Substitutions in a minibinder against a bacterial YhcH/YjgK/YiaL family protein

The target is a bacterial protein of the YhcH/YjgK/YiaL family.

Target sequence: MIIDRTENLMKYQSMLPNLKAGLAALNALTDKKAGRYEFEGGFFMIQQGSTSPVDSGDYEAHRKYIDVQIILSGSEIVVWEDISRLTQSVPYSEEKEREMFKGPVAHTFRIEEGMSWVAFPQDAHKACKHLESQNDYLKVVMKLPVM

Starting minibinder: QPSKKAQKLEKALIEGKVDEAKKYWALDIKDIYDDASGPMENIYNNLRNEVVDTIDDLAKEGKSVLRGEAAEKAKEELLKVLDEFFEKKRKEEQ

Predicted complex (target, then binder):
């Protein structure tokens, strides 16, 4: 799992197929409205919402896509664990492109505006979380192909 | 650039072709639902605001024949498509 400032994402481009094209497509938007956007070699969603408690919901992981998540405003807590330390709760679904896991909350990271995080297939995560109080966020969820 | 389905939805709304707009909207809803992560209700609220804002912005900018009562009726029809999709998904998740 990678956590860094958004301006540093290109330092990881050798591990992130088509990242440059995705960032260029994002930066070309004059208005970053919620929705689904396509670019050569991937896609991203812009999502707006309110956080939920870190102990709610299951972990998720992806098999065919790498998540590059970029906080545009507000913040979130991401709960992370390696899938090898969790118990699968929902088998992999081709339709949703995800599998689900249960396990305790052990690792939490606060992602703020101007920060990004990257989840590879082994990186189980619970996104859009808070520790004590709910807050709002606007973020990008970019999907890049696993090599 | 927005997905091709989102582009076709906007074009149909500009031209006042509400039945055609409902077709592309249903496809766009499914694509976004399938690709999105996070709580289902956040996905629903984003889609709801997107379609309402699109119709209102097009009317305000004078780009669409859907204005006033016609715009409100178009919103009602597109929101019904959205509500029916998510009602079904909530039942599947139970």
């Amino acid at each position: 799992m990678i956590i860094d400032r958004t301006e540093n994402l290109m330092k990881y481009q050798s591990m992130l197929p088509n990242l440059k094209a995705g960032l260029a497509a994002l930066n070309a938007l004059t208005d970053k409205k919620a929705g689904r956007y396509e670019f050569e070699g991937g896609f991203f969603m812009i999502q707006q919402g309110s956080t939920s408690p870190v102990d709610s919901g299951d972990y998720e992981a992806h098999r065919k896509y790498i998540d590059v998540q970029i906080i545009l405003s507000g913040s979130e807590i991401v709960v992370w664990e390696d899938i090898s330390r969790l118990t699968q709760s929902v088998p992999y679904s081709e339709e949703k492109e995800r599998e689900m896991f249960k396990g305790p909350v052990a690792h939490t990271f606060r992602i703020e505006e101007g920060m990004s995080w990257v989840a590879f297939p082994q990186d189980a995560h619970k996104a859009c979380k808070h520790l004590e109080s709910q807050n709002d966020y606007l973020k990008v969820v970019m999907k890049l192909p696993v090599m | 650039q927005p997905s091709k389905k989102a582009q076709k939805l906007e074009k149909a709304l500009i031209e006042g072709k509400v039945d055609e707009a409902k077709k592309y909207w249903a496809l766009d809803i499914k694509d976004i639902y399938d690709d999105a992560s996070g709580p289902m209700e956040n996905i629903y609220n984003n889609l709801r605001n997107e379609v309402v804002d699109t119709i209102d912005d097009l009317a305000k900018e004078g780009k669409s024949v859907l204005r006033g009562e016609a715009a409100e009726k178009a919103k009602e029809e597109l929101l019904k498509v959205l509500d029916e999709f998510f009602e079904k998904k909530r039942k599947e998740e139970q």

All structures and binding outcomes described here are computed predictions, not measurements.

The D35E mutant leaves predicted affinity essentially unchanged. In the binder's second helix, Asp35 forms a salt bridge with the target's Arg36 and rests against its Phe43 and Met45. Glutamate, longer by a methylene, does the same, although a backbone hydrogen bond between binder Ser37 and target Gln47 is lost. The starting design remains the current lead.

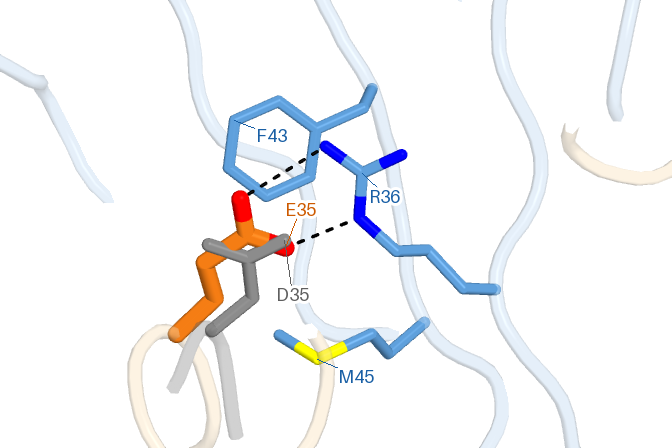
D35E beside target Arg36, Phe43 and Met45, with the old side chain in gray, the new one in orange and target residues in blue. Dashes in these pictures mark polar contacts in a single prediction; the text follows the consensus of the predictions, so the two can differ.

Combining P2D, K30N, I32Y and E50Y sharply decreases predicted affinity. In the current lead, binder Lys30 pairs with target Glu95 and binder Ile32 lies against target Arg36, while Pro2 and Glu50 only graze the target. Asparagine cannot keep the salt bridge, and tyrosine may be too bulky at position 32. The mutant has no reliably modelled placement, however, and no single substitution can be blamed. All four are discarded.

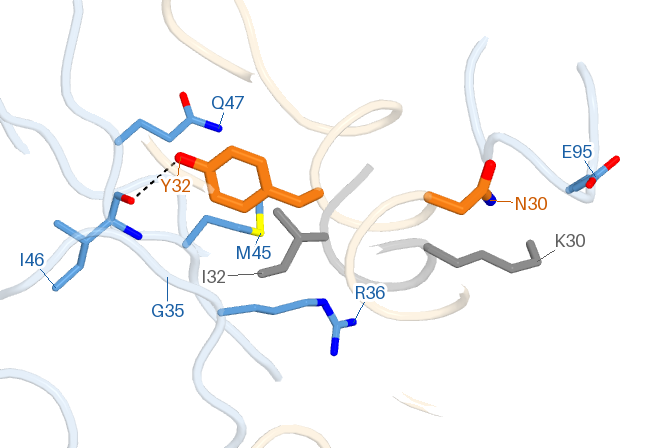
I32Y and K30N, with target Gly35, Arg36, Met45, Ile46, Gln47 and Glu95.

A36E is predicted to be damaging. Ala36, in the loop after the binder's second helix, brushes target Met45 and Gln47. A larger, charged side chain may be hard to accommodate there, but the mutant's binding geometry is uncertain. Alanine stays.

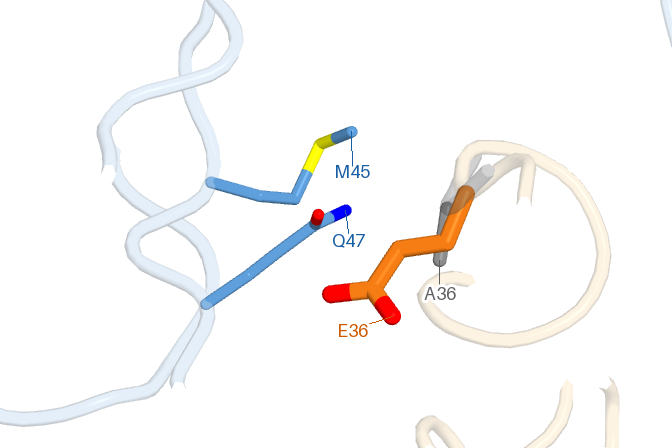
A36E near target Met45 and Gln47.

With D31S, N42E, N46G and K89A together, predicted affinity decreases steeply. Binder Asp31 and Lys89 are marginal to the interface, but the two asparagines of the third helix are well engaged. Asn42 hydrogen-bonds to target Tyr137 and the backbone of Ser50, while Asn46 meets target Ala34 and Gln48 and hydrogen-bonds to the Gln48 backbone. Losing these amides is a plausible cause, though the effects cannot be separated and no dependable complex emerges. The set is dropped.

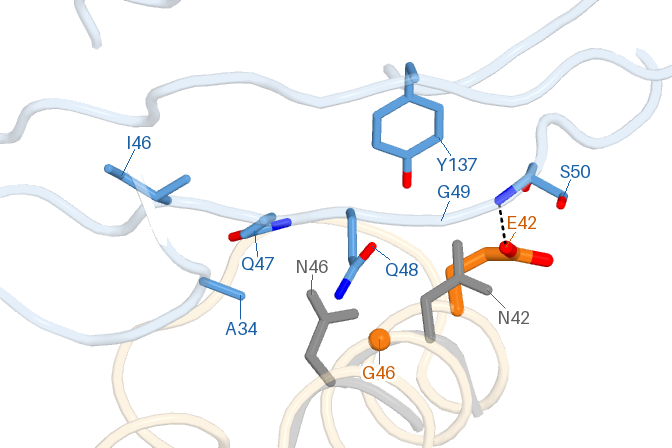
N42E and N46G, with target Ala34, Ile46 through Ser50, and Tyr137.

N46E on its own also decreases predicted affinity. The binder's asparagine can donate a hydrogen bond to the backbone of target Gln48, whereas a carboxylate can only accept one. This may account for the loss, although the mutant cannot be placed with confidence. Asn46 is retained.

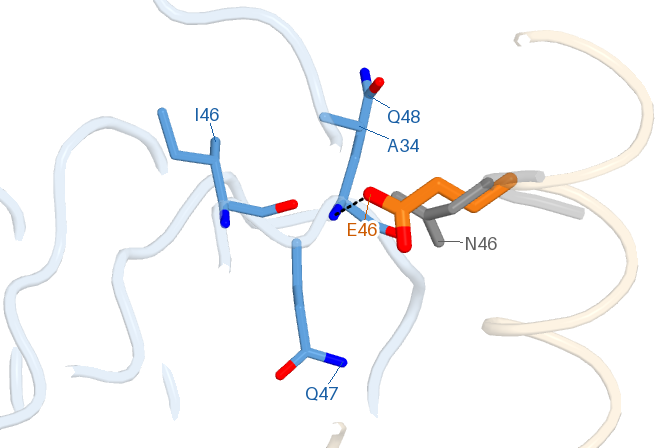
N46E beside target Ala34, Ile46, Gln47 and Gln48.

The S3T substitution is predicted to be damaging. Ser3, in the binder's N-terminal loop, makes a backbone-to-backbone hydrogen bond with target Arg36 and sits against Glu38 of the same strand. Threonine keeps the hydroxyl but adds a methyl group that might crowd this pairing. Its contacts are unresolved, and serine stays.

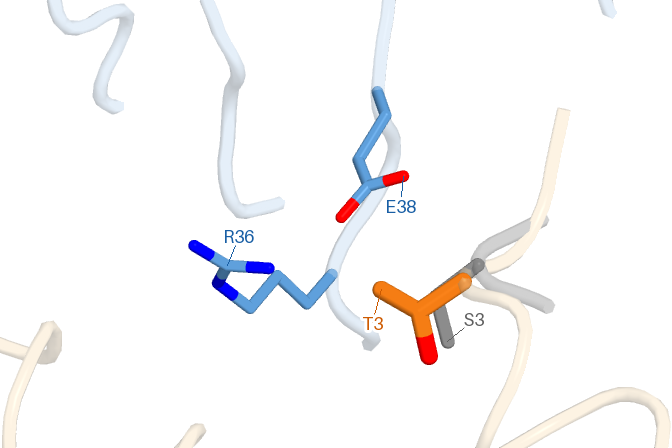
S3T next to target Arg36 and Glu38.

Predicted affinity decreases with S3N as well, and the current lead stands. Again there is no trustworthy model of the complex. Since threonine and asparagine are both polar and both larger than serine, the binder's close approach to target Arg36 and Glu38 probably calls for a small side chain.

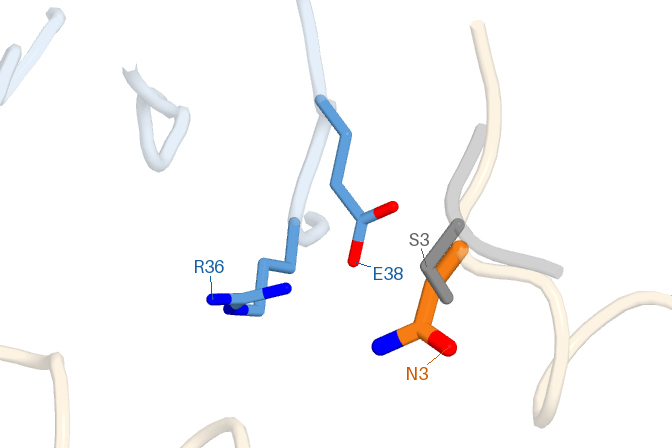
S3N next to target Arg36 and Glu38.

P2R is predicted to be advantageous. Binder Pro2 only skims target Arg36 and Tyr37, whereas arginine lies along Tyr37 and hydrogen-bonds to it. Elsewhere, binder Asp34 gains contact with target Glu95. A long side chain with a hydrogen-donating tip seems well suited to the tyrosine, and this mutant becomes the current lead.

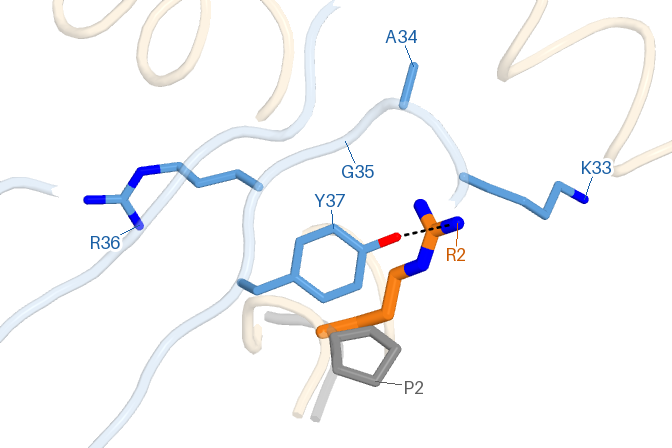
P2R, with the target segment from Lys33 to Tyr37.

For D35F, predicted affinity increases greatly. The binder gives up its salt bridge to target Arg36, but the phenyl ring keeps the contacts with Phe43 and Met45 and extends to Tyr65, Glu97 and Lys143. Binder Asp31 now leans on target Arg36 and binder Ser37 hydrogen-bonds to target Lys139, while the contact of Asp34 with Glu95 disappears. Covering this largely nonpolar patch is apparently worth more than the ion pair that either aspartate or glutamate offers. Phe35 joins the current lead.

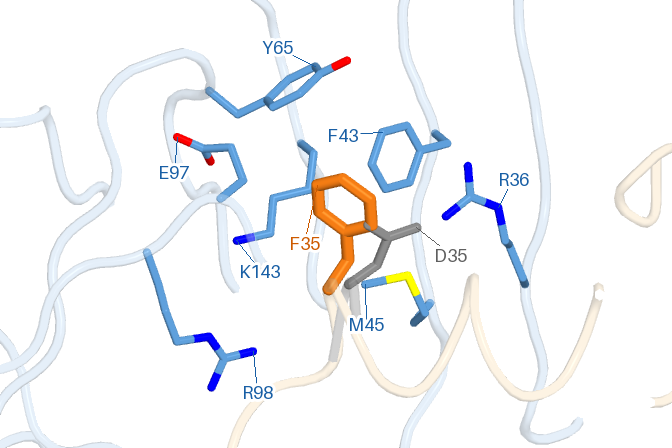
D35F among target Arg36, Phe43, Met45, Tyr65, Glu97, Arg98 and Lys143.

N46K is predicted to be severely damaging and is not kept. It replaces the binder amide that fits against target Ala34 and bonds to the Gln48 backbone, and the resulting complex is poorly defined. With both glutamate and lysine disfavored, the site probably needs a compact, neutral group more than a charge of either sign.

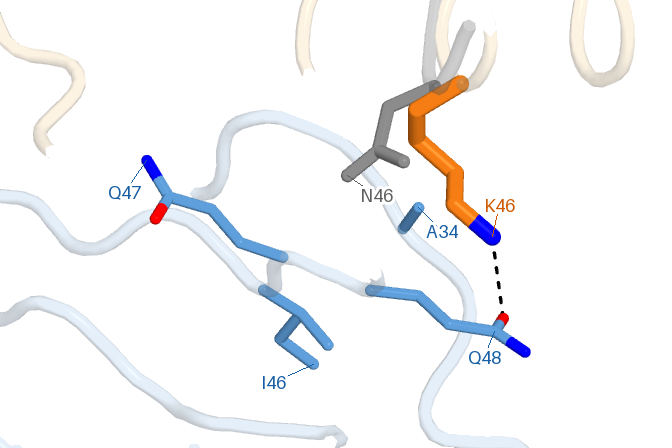
N46K beside target Ala34, Ile46, Gln47 and Gln48.

K89E increases predicted affinity. In the current lead, Lys89 of the binder's fourth helix has no lasting contact with the target. Glutamate forms a salt bridge with target Lys96, so the charge reversal likely turns an idle position into an attractive one. The substitution is carried forward.

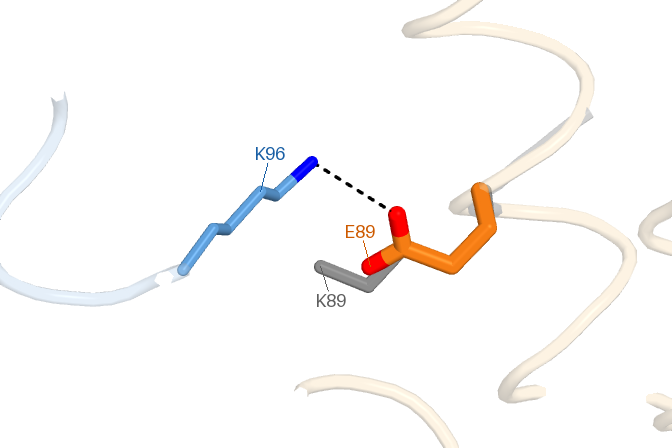
K89E and target Lys96.

A large decrease in predicted affinity follows F35I. Isoleucine still touches target Phe43 and Met45 but no longer reaches Tyr65, Glu97 or Lys143. Backbone hydrogen bonds from binder Lys4 to target Glu38 and from binder Asp34 to target Arg98 are also lost. Hydrophobicity alone seems insufficient, with the ring's reach and flat shape the likely advantage. Phe35 is retained.

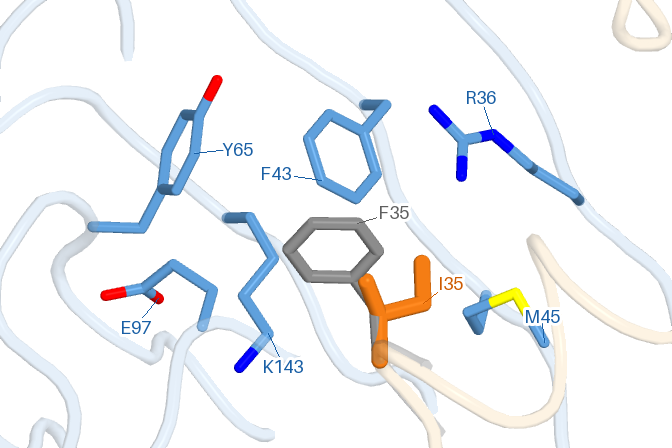
F35I among target Arg36, Phe43, Met45, Tyr65, Glu97 and Lys143.

I43N is predicted to be damaging. Ile43, in the binder's third helix, has only a glancing contact with target Gln47. Asparagine makes a hydrogen bond to that residue, but binder Asn46 loses touch with target Ala34. The new bond may not repay this disturbance, or isoleucine may help support the helix. The current lead is unchanged.

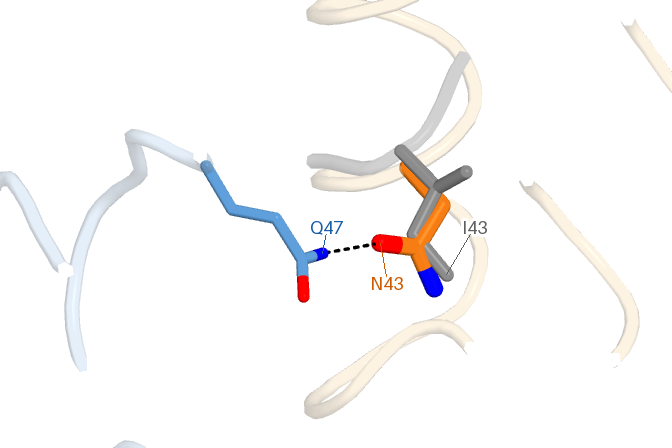
I43N near target Gln47.

The combination of D28Y, D31S, D34N and S37K increases predicted affinity. Where binder Asp28 had no persistent partner, tyrosine lies against target Arg36 and hydrogen-bonds to its backbone. Ser31 preserves the contacts of Asp31 with that same arginine. Asn34 keeps a backbone hydrogen bond to target Arg98, adds a bond to the Glu95 backbone and nestles against Glu95 and Lys96, perhaps helped by shedding its negative charge. Binder Ser3 also gains a hydrogen bond to target Glu38.

The most extensive change in contacts is at binder position 37. Lysine gives up serine's hydrogen bond to target Lys139 but keeps the backbone bond to Gln47 and the contact with Val141. It forms salt bridges with target Glu60 and Asp67, hydrogen-bonds to His62 and His125, and runs past Gln69 and Ala127. This acidic, polar site suits an ammonium group, despite the like charge of target Lys143 nearby. No substitution can be credited individually, and all four enter the current lead.

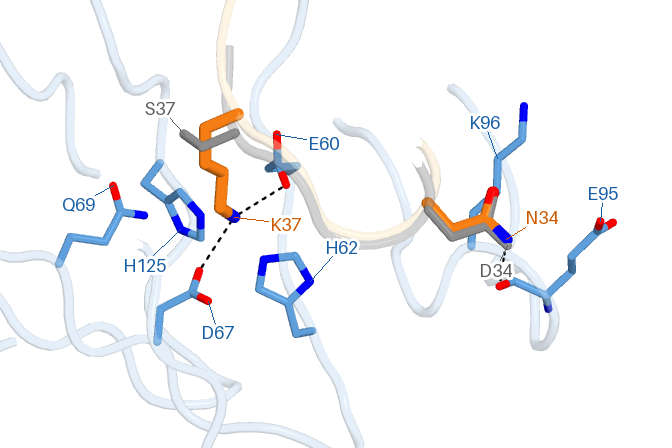
S37K and D34N, with target Glu60, His62, Asp67, Gln69, Glu95, Lys96 and His125.

K4A is predicted to be tolerated, with no clear gain or loss. Residue 4, in the binder's first helix, hydrogen-bonds to target Glu38 through its backbone, which alanine does equally well. The lysine side chain therefore appears dispensable, but the current lead stays as it is.

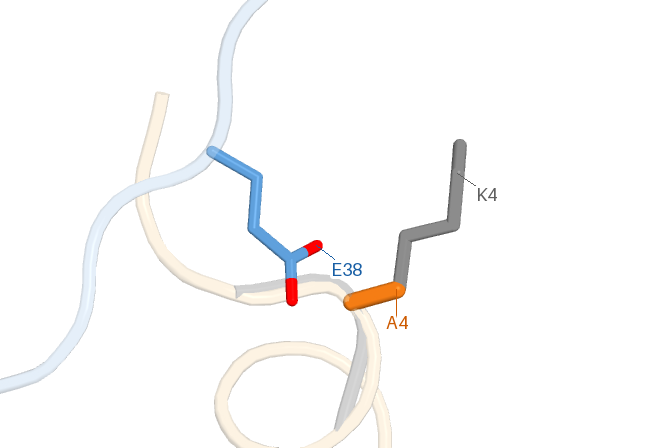
K4A beside target Glu38.

The best design overall carries P2R, D28Y, D31S, D34N, D35F, S37K and K89E. Its predicted affinity is far higher than that of the starting design, and its interface is modelled with confidence.

Final minibinder: QRSKKAQKLEKALIEGKVDEAKKYWALYIKSIYNFAKGPMENIYNNLRNEVVDTIDDLAKEGKSVLRGEAAEKAKEELLKVLDEFFEKERKEEQ

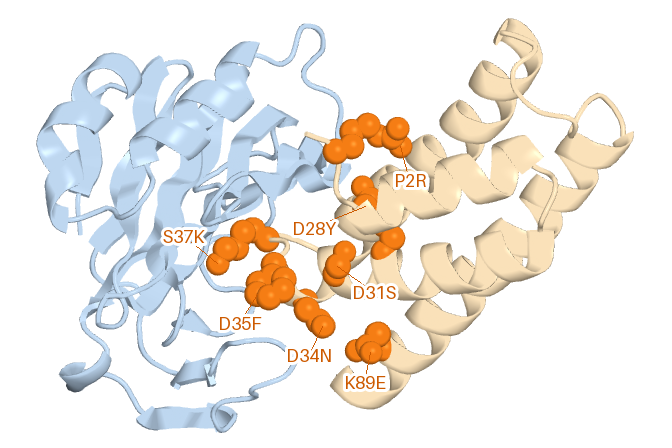
The whole final complex, with the target in pale blue, the binder in pale orange and the side chains that differ from the start as orange spheres.

Above all, the predictions favor an aromatic ring at binder position 35, covering target Phe43, Met45 and Tyr65, over an acid or isoleucine. They also favor arginine at position 2 against target Tyr37 and glutamate at position 89 opposite target Lys96. Tyr28, Ser31, Asn34 and Lys37 are supported as a group, with the lysine reaching target Glu60 and Asp67.

The modelled interface also rests on a small serine at binder position 3, beside the target strand bearing Arg36 and Glu38, and on a neutral asparagine at position 46, bonded to the target's Gln48 backbone. Lys30, Ile32 and Asn42 hold their contacts in the final model, though none is tested alone. The predictions argue against a larger residue at position 3, a charge at 46, glutamate at 36 and asparagine at 43.